Scientist: The target is DNA-directed RNA polymerase subunit alpha from Planctomycetota, possibly just one domain of it: MATRVPLDRVQAESDDMKRRLEMSTAEIGLAVRTTNCLEERGVFTVHDLLHCTREDLLSISNFGEKTLEEVFKALENVGFYRPGYKPVPAVEGGPPMVRRAK

The starting design is a 79-residue minibinder: GENPKPAEDLTDEERRAMIEERAERVIDRRFGLGFLEPLKNGEFPGLSPILQRWADHLNRFPELRERLIRKYERLAAAQ

Backbone model:
Amino acid sequence: MATRVPLDRVQAESDDMKRRLEMSTAEIGLAVRTTNCLEERGVFTVHDLLHCTREDLLSISNFGEKTLEEVFKALENVGFYRPGYKPVPAVEGGPPMVRRAK
Amino acid sequence: GENPKPAEDLTDEERRAMIEERAERVIDRRFGLGFLEPLKNGEFPGLSPILQRWADHLNRFPELRERLIRKYERLAAAQ
């Protein structure tokens, strides 16, 4: 009885997505310095981060490409990928189109 | 439950409160009473991308916005 597949599985996945969007920048494993820089710009959650452009983030003092990559990795660890960065599934009928750009 | 909740199992309400507290501390430190008029008017000075992001954040957290207005009105009256 503990192992059921109820009809609310879709709802549970939606609730999990909402919870992840509301996670703070500190909860996804960013350095304190990185979190402080983001908070100065009004960026406190994953939702806020996903609404930032690459240029927005790079305009922050002491926020270079390496810090940006750490932010994107933290977002990927909680399931959010940049639009031009996601791996293309190999099953889609072509070879993997992933070129790892910095 | 059987074990204390780990930090990653916060309820939506608990997480939201933590984020509001952190945002309040930053607003206090960076702006203070200078944020009162933008909060009341609902018009953040739109010339800065930084303030536009603050507006977006506060639109998602209306209880924080109302609390800050009350707080800053009290502080302004007490000065």
């Amino acid at each position: 009885m503990a192992t059921r597949v109820p009809l609310d599985r879709v709802q549970a996945e939606s609730d999990d997505m909402k919870r992840r969007l509301e996670m703070s920048t500190a909860e996804i494993g960013l350095a304190v310095r990185t979190t402080n820089c983001l908070e100065e710009r009004g960026v406190f959650t994953v939702h806020d981060l996903l609404h930032c452009t690459r240029e927005d983030l790079l305009s922050i003092s002491n926020f270079g490409e390496k810090t940006l990559e750490e932010v994107f990795k933290a977002l990927e660890n909680v399931g959010f990928y940049r639009p031009g960065y996601k791996p293309v599934p190999a099953v889609e009928g072509g070879p993997p189109m992933v070129r790892r750009a910095k | 439950g059987e074990n204390p909740k780990p930090a990653e199992d916060l309820t939506d309400e608990e997480r939201r409160a933590m984020i509001e507290e952190r945002a309040e501390r930053v607003i206090d430190r960076r702006f203070g009473l200078g944020f009162l008029e933008p909060l009341k008017n609902g018009e953040f000075p739109g010339l800065s991308p930084i303030l536009q992001r603050w507006a977006d954040h506060l639109n998602r957290f209306p209880e924080l916005r109302e609390r800050l207005i009350r707080k800053y009105e009290r502080l302004a009256a007490a000065q």

Where does it sit?

Colleague: Its first and third helices lie against target helices and loops, roughly from R19 to D56. All the structures and binding outcomes here are computed, and none is measured. We compare each variant with the reference, the best design so far.

Scientist: Binder H57, in the third helix, rests on target F44 and hydrogen-bonds to D48. Is binding up, down or flat after H57->F?

Colleague: Predicted to be far up, making this the reference. F57 keeps the F44 contact without the hydrogen bond, while binder D12 gains a salt bridge to target R19 and binder I19 meets target S24. A nonpolar ring probably suits F44 better.

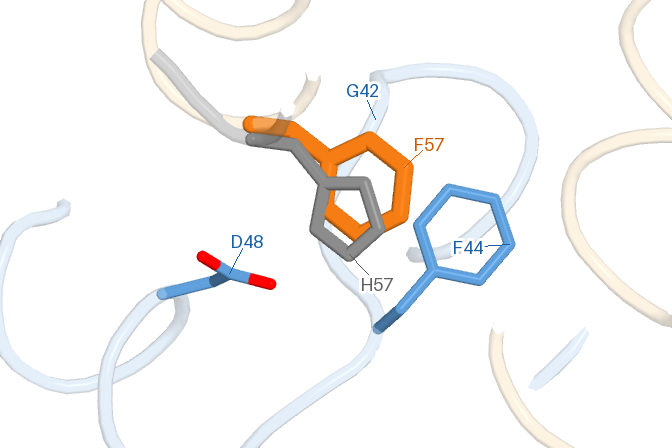
H57->F beside target G42, F44 and D48, with the old side chain gray, the new one orange and target residues blue. Throughout, dashed lines are the polar contacts of just the one model drawn; the discussion ignores those that don't recur across predictions.

Scientist: Binder R30, in the first helix, forms a salt bridge with target E40. Is R30->L favourable or unfavourable?

Colleague: Strongly unfavourable in the prediction, so R30 stays. No reliable pose emerges, plausibly because leucine cannot pair with the carboxylate.

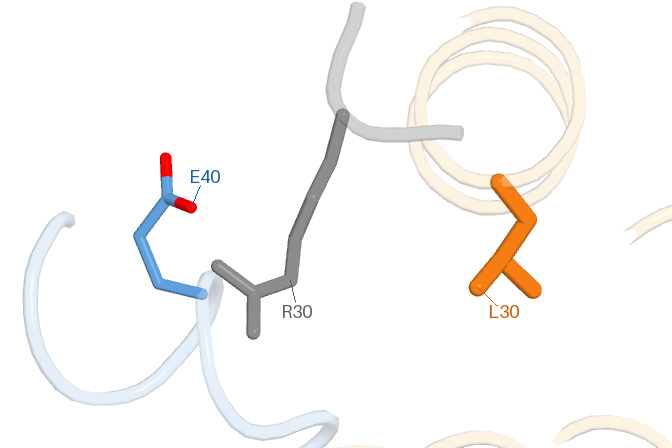
R30->L near target E40, overlaid on the reference pose.

Scientist: Binder E2, in the opening loop, has no lasting target contact. Would E2->P make binding worse or better?

Colleague: Better, as modelled, and it joins the reference. P2 makes no lasting contact either, so the interface does not explain the gain.

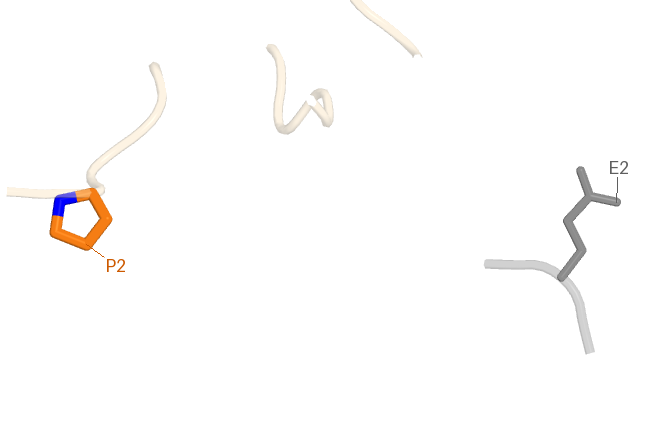
E2->P, with the previous binder overlaid on the new pose and no target residue close enough to draw.

Scientist: Binder R60, in the loop after the third helix, lies against target H47, hydrogen-bonds to it and pairs with D48. Does R60->S favour or disfavour binding?

Colleague: It heavily disfavours predicted binding and is dropped. The binder's placement becomes uncertain. Serine is uncharged and probably too short to replace those contacts.

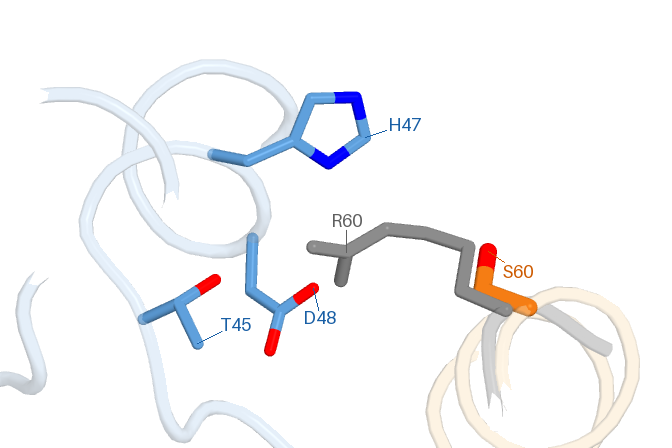
R60->S beside target T45, H47 and D48.

Scientist: Binder R29, in the first helix, pairs with target E40, and binder R60 still holds target H47 and D48. How do you rate R29->K + R60->N?

Colleague: Most likely very harmful, with no dependable pose predicted, so both arginines stay. Lysine keeps its charge while asparagine loses it, which casts suspicion on position 60, but neither change is isolated.

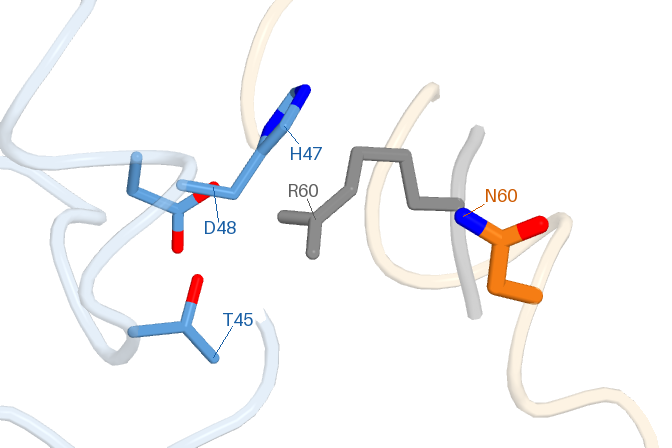
R60->N beside target T45, H47 and D48.

Scientist: In the binder's third helix, I50 touches target R41, and W54 covers target R41, G42 and F44. Up, down or flat after I50->M + W54->F?

Colleague: Up, by the prediction, and both enter the reference. M50 and F54 keep the same partners. Binder F61 now meets target T45, while binder R22 leaves target F44. A flexible chain and a smaller ring may fit more snugly, though the credit belongs to the pair.

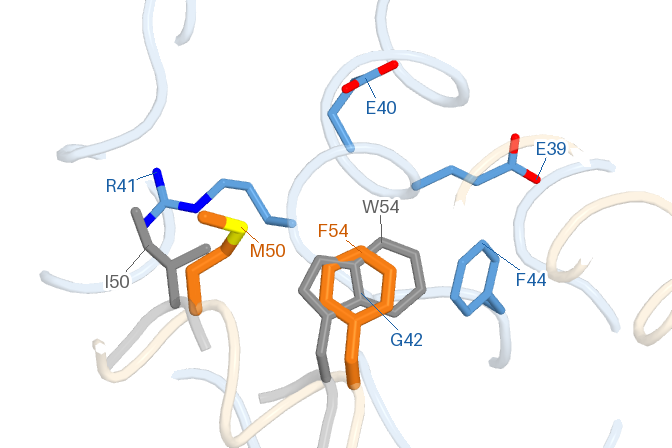
I50->M + W54->F beside target E39, E40, R41, G42 and F44.

Scientist: In this reference, binder R30 still pairs with target E40. Is R30->L favourable or unfavourable here?

Colleague: Again very unfavourable for computed binding, and not kept. The pose is unresolved, suggesting that the intervening gains cannot cover for the lost salt bridge.

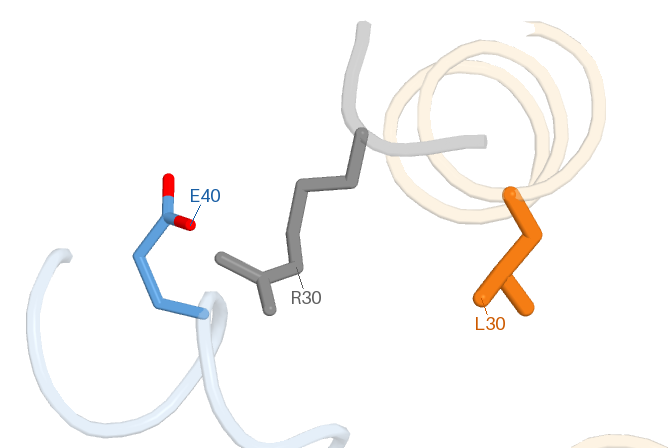
R30->L near target E40, overlaid on the reference pose.

Scientist: In the binder's first helix, A23 touches target F44, and V26 touches target E39 and F44. Would A23->I + V26->M bind worse or better?

Colleague: Much worse, the prediction says, so neither stays. No convincing arrangement appears. Both side chains grow and may crowd F44, though either alone could be responsible.

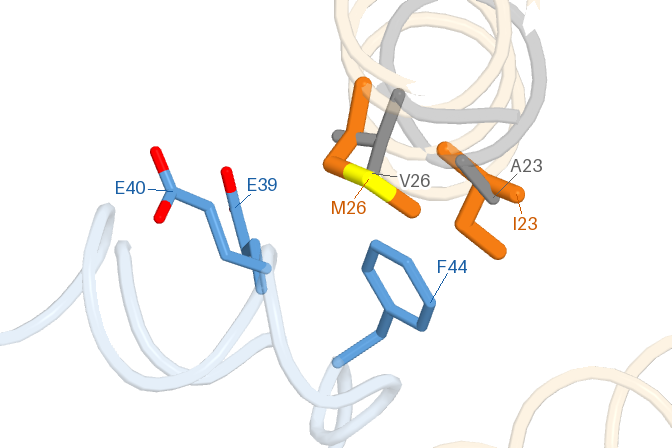
A23->I + V26->M beside target E39, E40 and F44.

Scientist: Binder M50 leans on target R41. Does M50->E favour or disfavour binding?

Colleague: It sharply disfavours modelled binding, leaving no trustworthy pose, and M50 remains. Glutamate might seem a natural partner for arginine, but isoleucine and methionine both fit here, suggesting that the contact depends on nonpolar packing.

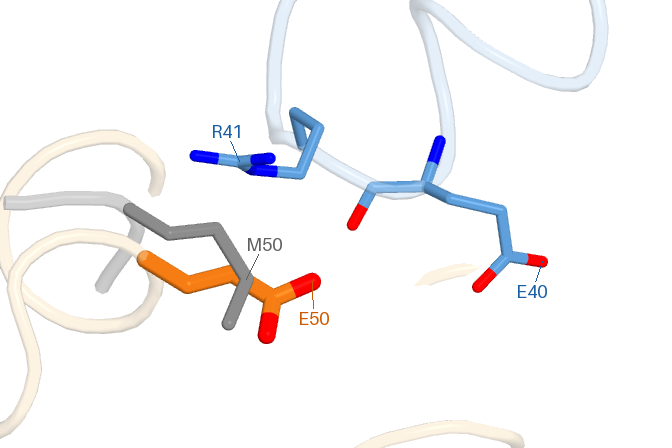
M50->E near target E40 and R41, overlaid on the reference pose.

Scientist: Back to binder R30 and its salt bridge with target E40. How do you rate R30->N?

Colleague: Expected to be very harmful, and it is discarded. The binder has no clear placement. Polar asparagine fares poorly, as leucine does, so arginine's charge and reach are probably what matter.

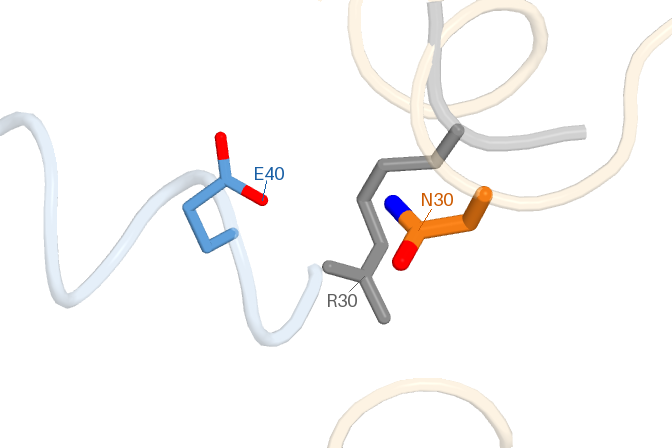
R30->N near target E40, overlaid on the reference pose.

Scientist: Binder R15, in the first helix, lies along target E27 and forms a salt bridge with it. Up, down or flat after R15->N?

Colleague: Far down in the prediction, so R15 stays. The pose becomes doubtful, probably because a short, neutral amide cannot sustain that pairing.

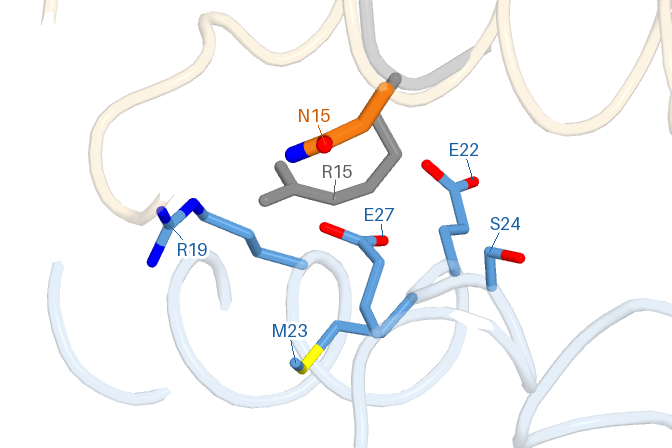
R15->N near target R19, E22, M23, S24 and E27, overlaid on the reference pose.

Scientist: Binder R60 now hydrogen-bonds to target T45, rests on H47 and pairs with D48. Is R60->Q favourable or unfavourable?

Colleague: Unfavourable, as computed, and the reference stands. Q60 keeps the H47 contact but loses the hydrogen bond and salt bridge. Its length may explain why the loss is milder than with serine, although the references differ.

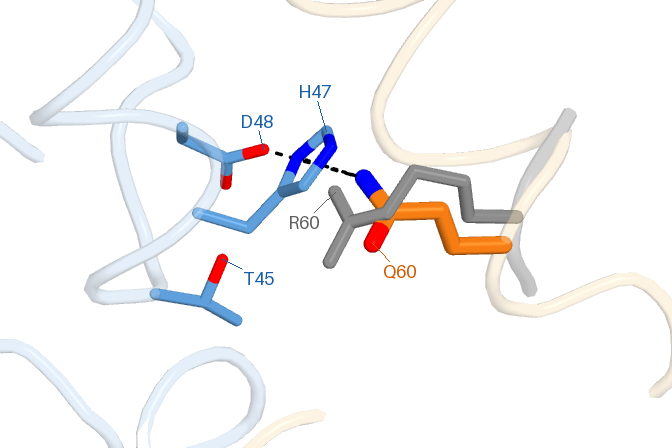
R60->Q beside target T45, H47 and D48.

Scientist: Binder F57 sits against target F44. Would F57->N make binding worse or better?

Colleague: Predicted to be far worse, without a settled pose, so F57 remains. Taken with the histidine comparison, this suggests that F44 prefers a large nonpolar neighbour.

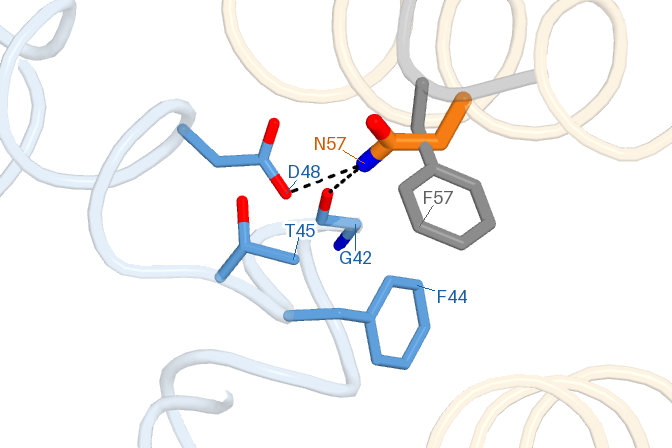
F57->N beside target G42, F44, T45 and D48.

Scientist: Binder I19, in the first helix, nestles against target S24 and T45. Does I19->Q favour or disfavour binding?

Colleague: It disfavours predicted binding and is not kept. Q19 retains S24 and hydrogen-bonds to the backbone of target E22, but leaves T45. That threonine gains contact with binder F57 and loses its hydrogen bond to binder R60. The new contacts apparently do not repay the losses.

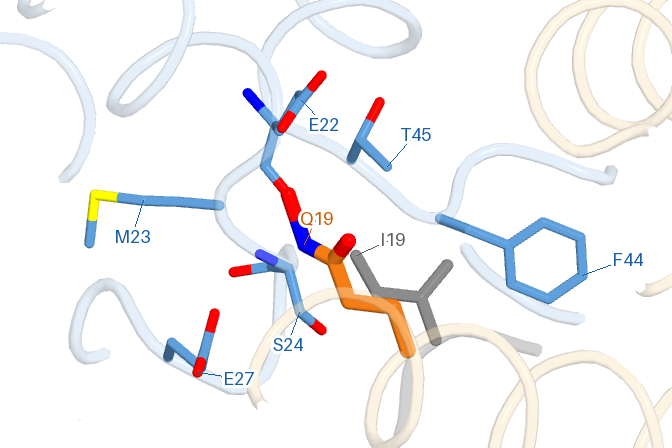
I19->Q beside target E22, M23, S24, E27, F44 and T45.

Scientist: Binder F54 covers target R41, G42 and F44. How do you rate F54->D?

Colleague: Very harmful, most likely, with no credible pose computed, so F54 stays. Aspartate removes the ring and probably puts a charge where water cannot easily reach it.

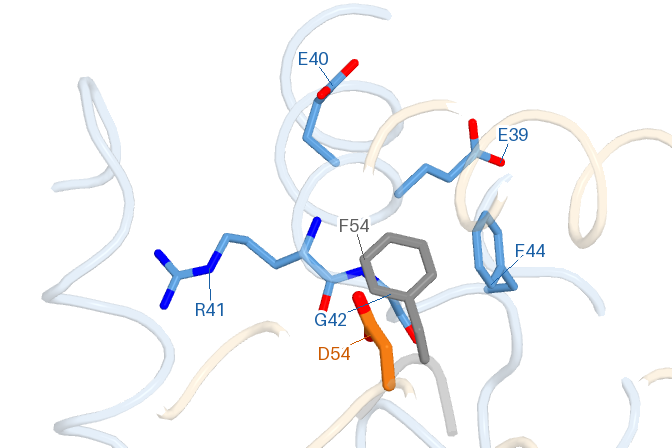
F54->D near target E39, E40, R41, G42 and F44, overlaid on the reference pose.

Scientist: Binder F54 has those same partners, and binder R60 engages target T45, H47 and D48. Up, down or flat after F54->L + R60->D?

Colleague: Far down, as modelled, and neither is kept. L54 only grazes target F44, and D60 has no persistent contact. Leucine may cover too little surface and aspartate may repel target D48, but their effects cannot be separated.

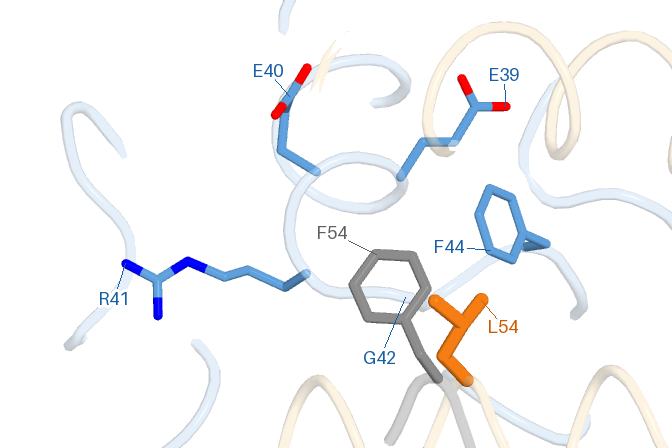
F54->L beside target E39, E40, R41, G42 and F44.

Scientist: Which design comes out best overall?

Colleague: The one carrying E2->P + I50->M + W54->F + H57->F. It has a confidently modelled interface and is predicted to bind far better than the start: GPNPKPAEDLTDEERRAMIEERAERVIDRRFGLGFLEPLKNGEFPGLSPMLQRFADFLNRFPELRERLIRKYERLAAAQ

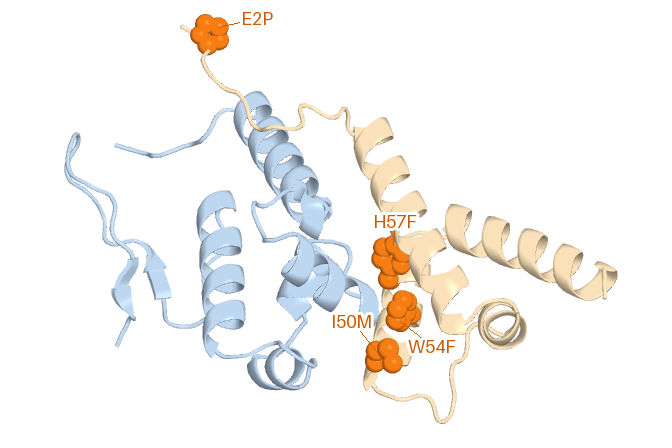
The final complex, with the target pale blue, the binder pale orange and side chains that differ from the start as orange spheres.

Scientist: So what does this target want from a binder?

Colleague: The predictions favour a nonpolar centre over target R41 to T45. That means phenylalanines at binder positions 54 and 57 against target F44, methionine at 50 against target R41, and isoleucine at 19 against target S24 and T45. Compact binder A23 and V26 complete the packing around F44.

Around that centre, they favour long, positive side chains facing the target's acids: binder R15 with target E27, R30 with E40, and R60 with D48. Binder R22, R29 and R53 also pair with target E39, E40 and D56 respectively, though no variant isolates their contribution. Away from the interface, proline is preferred at binder position 2, for reasons that remain unclear.

They argue against removing the positive charge at binder positions 15, 30 or 60, enlarging 23 and 26 together, placing acids at 50 or 54, or trading the nonpolar side chains at 19 and 57 for amides.